# Design review: a minibinder for UPF0102 protein IMX26_04415

The target is the bacterial UPF0102 protein IMX26_04415.

Target sequence: MSYNIVLGARGEKLACKYLKHKGYKIIETNFRCKLGEIDIIAEHRDTLVFVEVKTRTGDKYGLPQEAITNHKKLKIKRTAQFYMASKHIDMQLFLFRFDCIALVLKKGSNRPEYFRHIKNIYL

Starting binder: MTIELTPLDDDIMIVTIRIGDRVIEILAWKDEDDDDDSDYLILNGIGIIDDDDDGESEPYTLTIRR

Structure prediction before any mutation:
């Protein structure tokens, strides 16, 4: 298993536990389809929340999420639309949003050096 | 003022500090020098930035009476 895969999995696990602590209900993790992938799908206060987790190491200066290209934005939106259609969720009748959790982990440990939950990043 | 400790993982917890209307949340773990026989719990941590809450992503050392 590559280092980046292990790092990403640890970041996603911590993000899930944090979201549960904040009262989110985790519906699904690592949703994948031909259109793309979504790291965490959760519900909070009747809102469907699609969460991207960005994890890195070794950089003590934490920055917000990097700018996301129009292609990445379209890919994430299409993947979320596919998910909602597959679950028979009418986007016109349900609230949804896109969030990012950005975190930096100390190399070789699960010790966080930066943690930020950024809400409503596209809408 | 209240202080709540919520386990998240084997060695990571959230420390929630409530002072009036302010809420501070910290991802924390036991300090290397923590002594189980002491009257005090020593934690190190990093502040959580939540856009709805006040907070800084900066280091903390917490000493909490057991």
């Amino acid at each position: 298993m590559s280092y980046n895969i292990v790092l990403g999995a640890r970041g996603e696990k911590l993000a899930c536990k944090y979201l549960k602590h904040k009262g989110y209900k985790i519906i699904e993790t690592n949703f994948r389809c031909k259109l793309g992938e979504i790291d965490i799908i959760a519900e909070h206060r009747d809102t469907l929340v699609f969460v991207e987790v960005k994890t890195r190491t070794g950089d003590k200066y934490g920055l917000p999420q990097e700018a996301i290209t129009n292609h990445k934005k379209l890919k994430i939106k299409r993947t979320a639309q596919f998910y909602m259609a597959s679950k028979h969720i009418d986007m016109q009748l349900f609230l949804f949003r896109f969030d990012c959790i950005a975190l930096v982990l100390k190399k070789g440990s699960n010790r966080p050096e930066y943690f930020r939950h950024i809400k409503n990043i596209y809408l | 003022m209240t202080i709540e400790l919520t386990p998240l993982d084997d060695d990571i917890m959230i420390v929630t500090i409530r002072i009036g209307d302010r809420v501070i949340e910290i991802l924390a773990w036991k300090d290397e020098d923590d002594d189980d026989d002491s009257d005090y719990l020593i934690l190190n941590g990093i502040g959580i930035i939540d856009d709805d809450d006040d907070g800084e992503s900066e280091p903390y050392t917490l000493t909490i009476r057991r």

All structures and outcomes here are computed rather than measured, with each effect on binding judged by scoring the interface of a predicted complex.

## Step 1

Asp11Ala, Ile12Thr, Leu27Gln and Ser57Glu together are predicted to bind far worse than the starting design. In that design, binder Leu27 on the third strand rests against target Pro112 and Phe115, while binder Ser57 lies on target Tyr114 and hydrogen bonds to the Phe115 backbone. Binder Ile12 meets target Asn110, which binder Asp11 only grazes. The variant cannot be placed reliably. A polar glutamine in a hydrophobic patch is one plausible cost, and the start remains the running best.

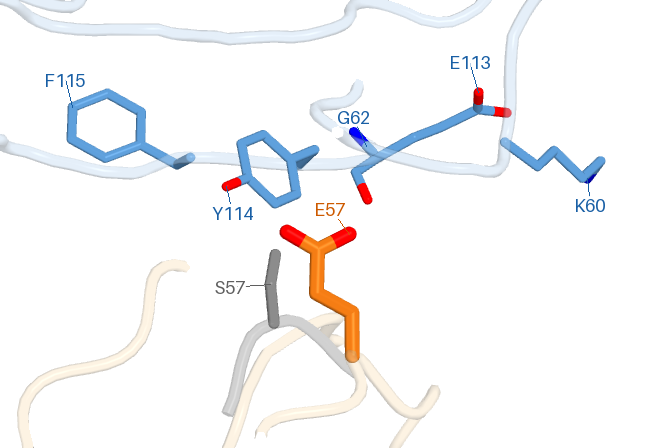
Ser57Glu, laid onto the earlier pose, with the old side chain gray, the new one orange and target residues including Glu113, Tyr114 and Phe115 blue. Each close-up shows one of several predicted models, with close polar atoms joined by dashes; the text goes by what most predictions agree on, which may be fewer bonds.

## Step 2

Predicted binding is reduced by Asp9Arg with Asp51Asn, and neither is kept. Binder Asp9 sits at the fringe of target Lys13 and Lys17, and the binder's loop residue Asp51 hydrogen bonds to the backbone of target His117 and Lys119. No dependable pose emerges, but both substitutions remove negative charge near lysines, which may weaken the attraction.

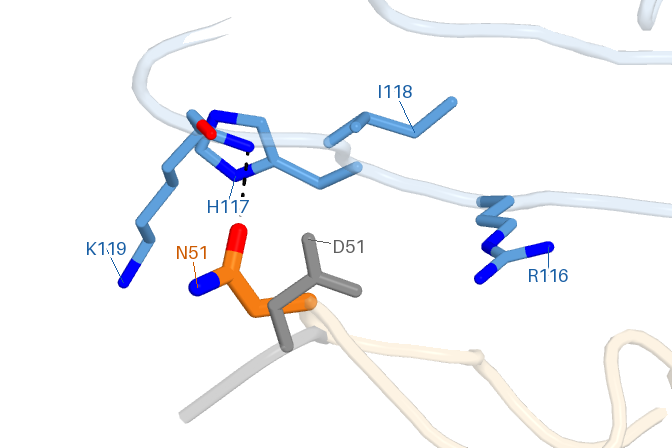
Asp51Asn beside target Arg116, His117, Ile118 and Lys119.

## Step 3

Leu27Val and Asp50Glu leave predicted binding essentially unchanged. The smaller valine still reaches target Pro112 and Phe115. Binder Glu50 keeps the hydrogen bond to target Tyr18 and the salt bridge to Lys22, but loses the bridge to Lys119. Elsewhere, binder Asp9 gains a bridge to target Lys13. These conservative changes appear to balance out and are not carried forward.

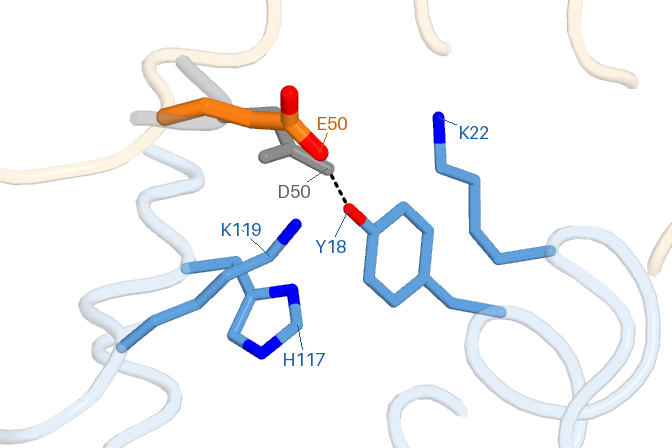
Asp50Glu among target Tyr18, Lys22, His117 and Lys119.

## Step 4

Asp51Gln alone is predicted to be harmless, though it offers no gain and is not adopted. The binder's backbone still pairs with target His117, and a hydrogen bond to target Lys119 gives way to one with Arg116. A negative charge seems dispensable here, perhaps because the main chain does much of the bonding.

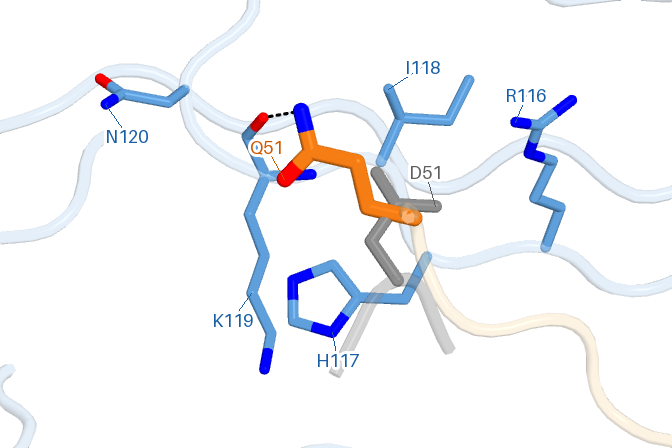
Asp51Gln alongside the target segment from Arg116 to Asn120.

## Step 5

Trp29Glu with Ile49Asp is inferior by the score, so the start stands. Binder Trp29 originally covers target Arg111 and Pro112. Binder Ile49 lies against target Tyr114 and Arg116 while pairing its backbone with Phe115 and His117. The variant's placement is uncertain. Acids might seem suited to the nearby arginines, but they probably cannot replace the lost nonpolar packing.

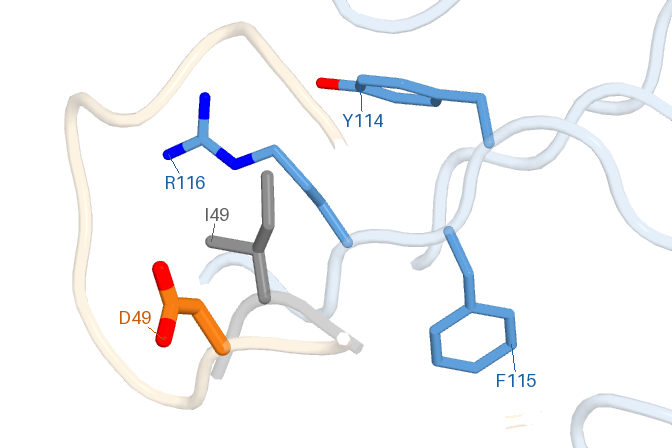
Ile49Asp with target Tyr114, Phe115 and Arg116.

## Step 6

Leu27Met, Ile49Leu and Glu56Pro are predicted to bind better, and all three enter the running best. Binder Met27 retains target Pro112 and Phe115 and also reaches Leu14, as a long, flexible hydrophobic chain can. Binder Leu49 preserves the contacts of the isoleucine, and Pro56 brushes target Tyr114 where the glutamate had no steady partner. Some contacts disappear, including the backbone pairing of binder Asp51 with target His117. Fuller packing by methionine could explain the gain, although no substitution is tested alone.

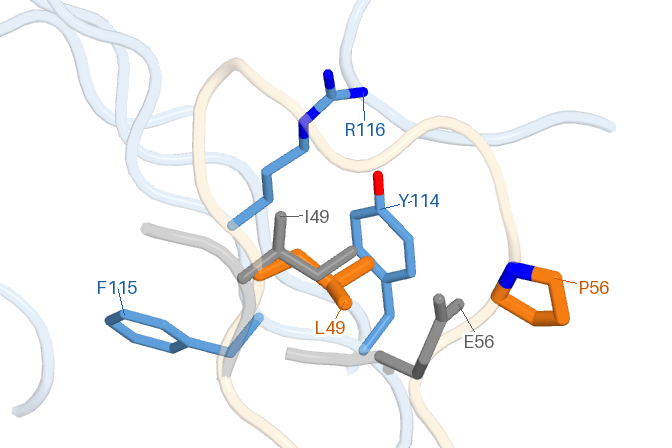
Ile49Leu and Glu56Pro near target Tyr114, Phe115 and Arg116.

## Step 7

The pair Lys30Val and Glu32Asp is expected to help and is carried forward. Binder Glu32 only skims target Arg111, whereas the shorter Asp32 forms a salt bridge with it. Binder position 30 stays marginal, though losing its positive charge may make the arginine easier to accommodate. In addition, binder Asp10 gains a hydrogen bond to target Asn110, and binder Met27 reaches target Tyr18.

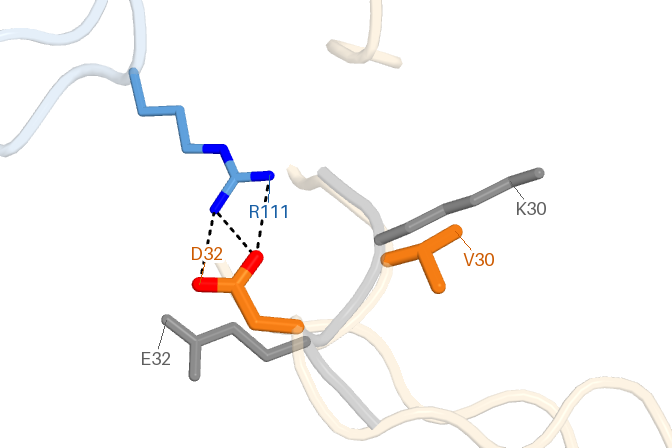
Glu32Asp and Lys30Val next to target Arg111.

## Step 8

Asp51Glu improves predicted binding and joins the running best. Like the aspartate, binder Glu51 touches target Ile118 and hydrogen bonds with Arg116 and the Lys119 backbone, though it no longer packs against Lys119. The gain belongs to this substitution, but the contacts do not explain it. The longer chain may simply position its charge more comfortably.

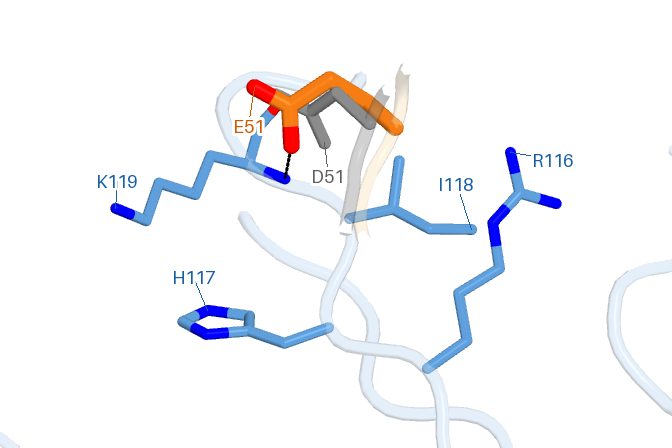
Asp51Glu against target Arg116, His117, Ile118 and Lys119.

## Step 9

Trp29Gln, Ile46Asn and Asp53Trp are predicted to be very harmful and are dropped. In the running best, binder Trp29 and Ile46 together cover the target from Arg111 to Tyr114, and the backbone of binder Asp53 bonds to target Arg116. The variant finds no convincing pose. Making two packing residues polar is a likely cause, though the bulky tryptophan in the loop could contribute.

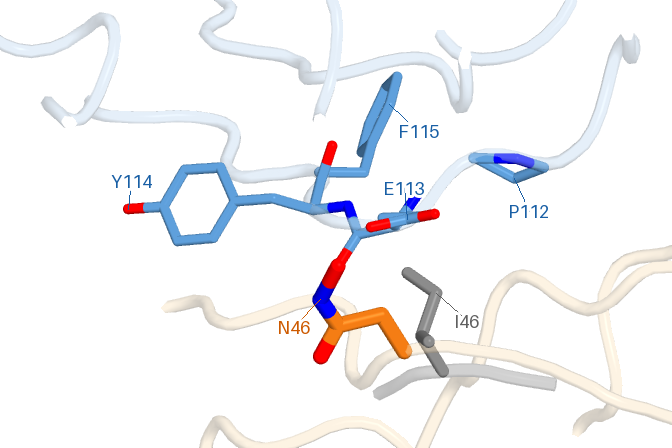
Ile46Asn facing target Pro112, Glu113, Tyr114 and Phe115.

## Step 10

With Gly47Tyr and Leu49Ile, the design is far inferior by the score. Binder Tyr47, on the fourth strand, makes only glancing contact with target Phe115, as the glycine did, and binder Ile49 keeps the leucine's contacts. Further along, binder Asp50 loses its bond to target Arg116, and binder Glu51 lets go of target Ile118 and Lys119. Since isoleucine was compatible with an engaged loop in the starting design, suspicion falls on replacing the flexible glycine, though that remains an inference.

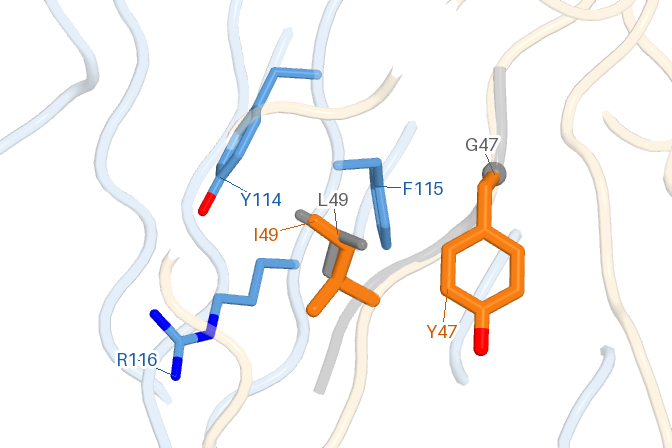
Leu49Ile and Gly47Tyr beside target Tyr114, Phe115 and Arg116.

## Step 11

Predicted binding is greatly reduced by Asp9Pro and Glu25Arg. Both remove a salt bridge to a helical lysine of the target: binder Asp9 pairs with target Lys13, and binder Glu25 with target Lys22. The new complex is too uncertain to read. Arginine would be expected to repel the lysine, and proline may distort the binder's first strand.

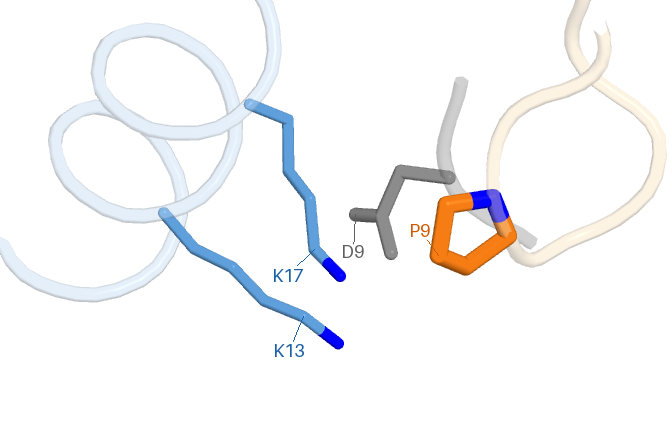
Asp9Pro, laid onto the earlier pose, with target Lys13 and Lys17.

## Step 12

Leu49Asn by itself is expected to hurt. Binder Leu49 packs against target Tyr114 and Arg116 and pairs with the backbone of Phe115 and His117, whereas Asn49 holds no steady contact at all. Asparagine has the same main-chain groups, so the hydrophobic side chain probably seats the loop where those hydrogen bonds can form.

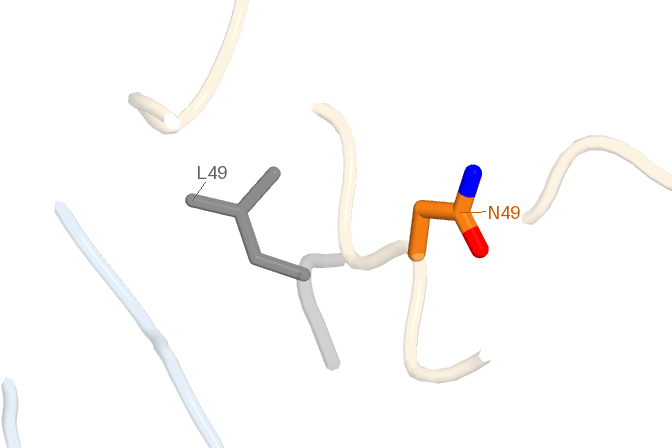
Leu49Asn, with the old binder laid onto the new pose and no target residue close enough to draw.

## Step 13

The variant carrying Met27Phe, Asp50Glu and Ser57Pro is predicted to bind worse. Binder Phe27 meets the same target residues as methionine (Leu14, Tyr18, Pro112 and Phe115), and binder Glu50 keeps its backbone bond to target Arg116. Binder Pro57 lacks the serine's hydrogen bond to target Phe115, and binder Ile46 slips off target Tyr114. The rigid ring or the stiffened loop may fit less well, but the contacts do not single out a cause.

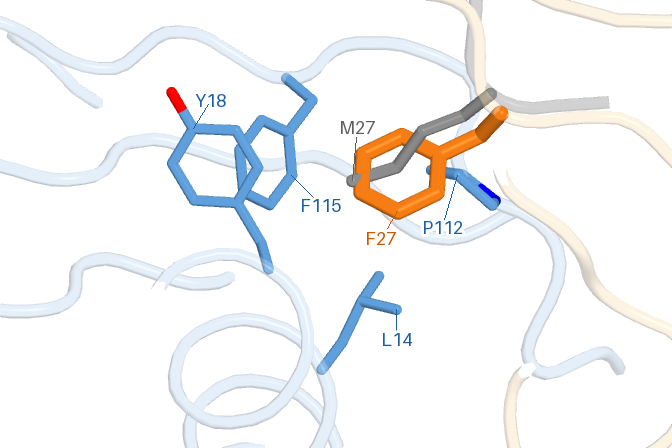
Met27Phe among target Leu14, Tyr18, Pro112 and Phe115.

## Step 14

Val15Ala, Asp34Ser, Ser57Ala and Glu58Arg are superior by the score as a group, giving a new running best. Binder Ala57 stays on target Tyr114 without the serine's hydrogen bond, so that bond appears unnecessary. Binder positions 15, 34 and 58 have no steady target contact before or after. Binder Ile12 regains target Asn110, while binder Ile48 leaves target Phe115. These shifts do not clearly account for the gain.

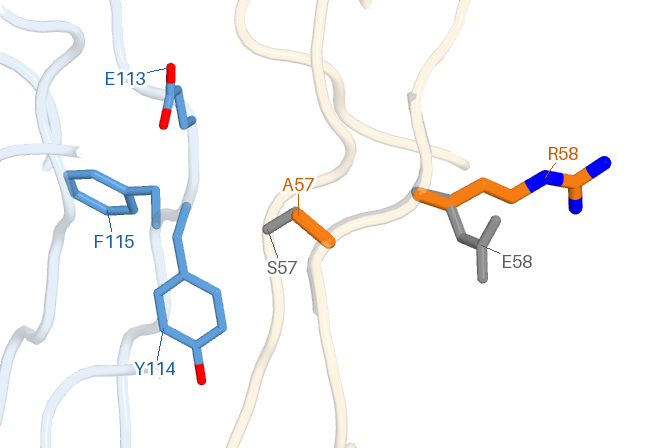
Ser57Ala and Glu58Arg with target Glu113, Tyr114 and Phe115.

## Step 15

Glu25Gln and Asp32Glu are expected to hurt badly and are not kept. Binder Gln25 makes a hydrogen bond to target Lys22 in place of the salt bridge, while binder Glu32 still bridges to target Arg111. Contacts made by binder Ile12, Ile46 and Glu51 are also lost. A need for negative charge at binder position 25 would agree with step 11, but this variant also undoes part of step 7, so either substitution may be responsible.

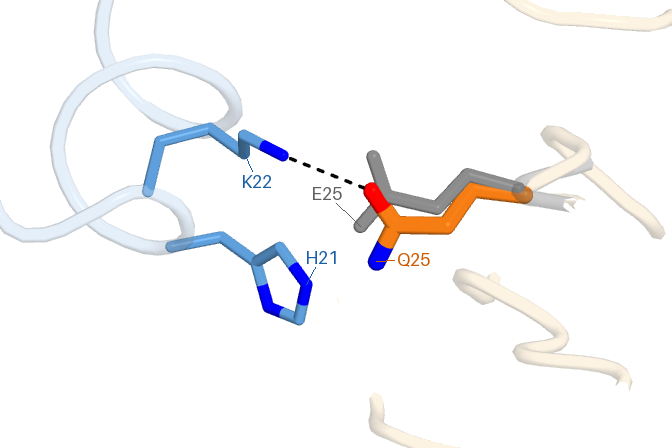
Glu25Gln next to target His21 and Lys22.

## Step 16

Ile14Val with Leu49Phe is predicted to bind much worse. Binder Val14, on the second strand, still touches target His21. Binder Phe49 keeps the backbone pairing and the contact with target Arg116 but loses Tyr114, and neighboring binder Asp50 loses its bond to target Arg116. The aromatic ring may be the wrong shape for this site, although a cost from the smaller valine cannot be excluded.

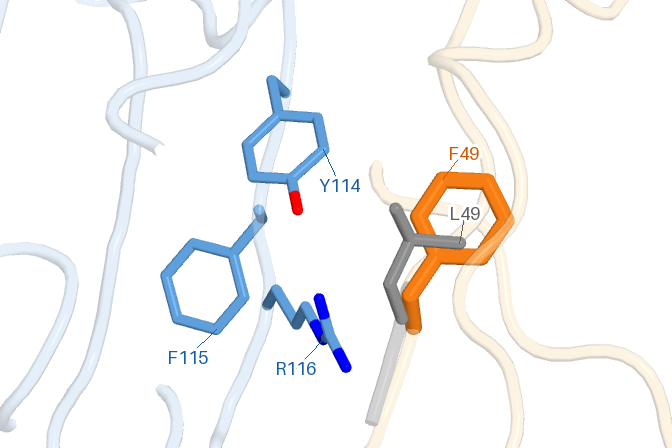
Leu49Phe against target Tyr114, Phe115 and Arg116.

## Step 17

Leu49Pro and Glu51Arg sharply reduce predicted binding. Both binder positions go from packing and hydrogen bonding to faint contact, and binder Asp50 and Asp53 lose their bonds to target Arg116. Proline has no amide hydrogen to donate to the backbone pairing, and arginine brings positive charge toward target Arg116 and Lys119. Either could loosen the loop.

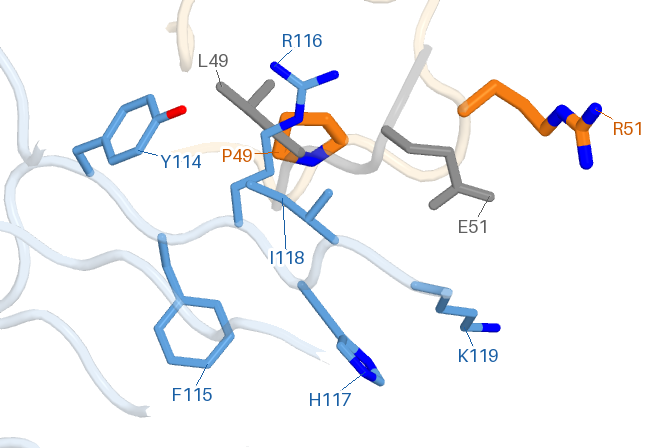
Leu49Pro and Glu51Arg along the target strand from Tyr114 to Lys119.

## Step 18

Trp29Asp on its own is predicted to be harmful. Binder Asp29 keeps touching target Arg111 and adds a salt bridge to it, but gives up the tryptophan's contact with target Pro112. Nearby, binder Asp10 and Ile12 lose target Asn110, and binder Asp11 loses its own bridge to target Arg111. The new ion pair seems to displace an existing one while sacrificing a broad packing surface.

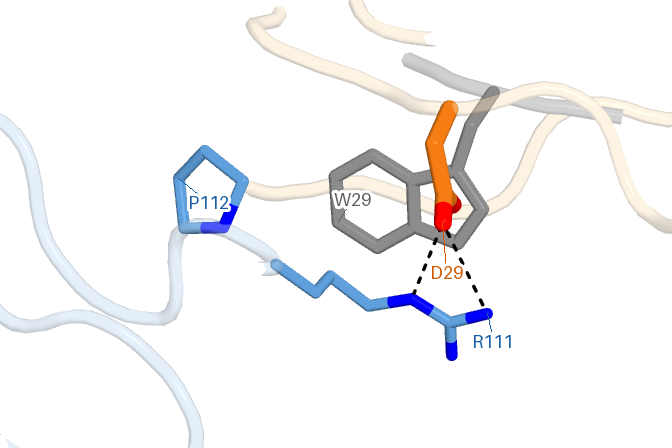
Trp29Asp beside target Arg111 and Pro112.

## The overall best design

The design from step 14 is the best overall and is predicted to bind far better than the start, with a confidently modelled interface. It carries Val15Ala, Leu27Met, Lys30Val, Glu32Asp, Asp34Ser, Ile49Leu, Asp51Glu, Glu56Pro, Ser57Ala and Glu58Arg.

Final binder: MTIELTPLDDDIMIATIRIGDRVIEIMAWVDDDSDDDSDYLILNGIGILDEDDDGPARPYTLTIRR

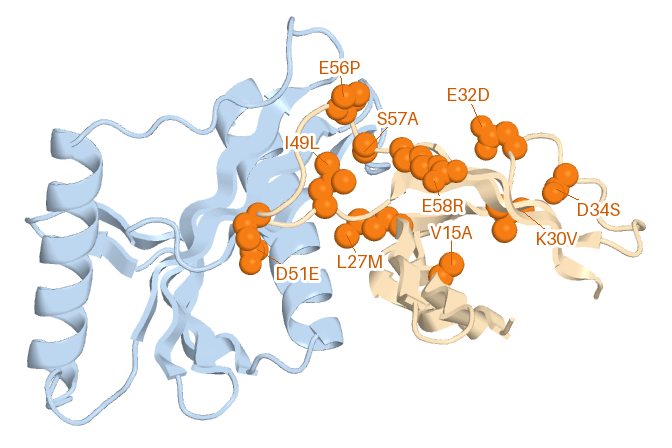
The whole final complex, with the target pale blue, the binder pale orange and side chains that differ from the start as orange spheres.

## What this target wants from a binder

The predictions favor a loop that pairs its backbone with target Phe115 and His117, anchored by an aliphatic side chain against target Tyr114 and Arg116. Leucine at binder position 49 fills this role, and isoleucine makes the same contacts. Asparagine there is disfavored on its own, as are combinations containing aspartate, phenylalanine or proline. Further along the binder loop, glutamate is preferred to aspartate at position 51, and keeping Gly47 just before the loop looks prudent.

They also favor nonpolar cover over target Tyr18, Pro112, Tyr114 and Phe115, supplied by binder Met27, Trp29, Ile46 and Ile48. Every variant that puts an acid or amide at binder position 27, 29 or 46 is predicted to bind worse, although only position 29 is tested alone. At binder position 57, a small alanine is enough to contact target Tyr114.

Around this core, the models favor acids facing the target's basic residues: binder Asp9 with target Lys13, binder Glu25 with target Lys22, and binder Asp11 and Asp32 with target Arg111. The evidence comes from combined substitutions, but it argues against arginine at binder positions 9, 25 and 51 and against neutralizing Glu25. Salt bridges appear most useful when they add to the hydrophobic packing, so the predictions discourage giving up a packing residue to make one.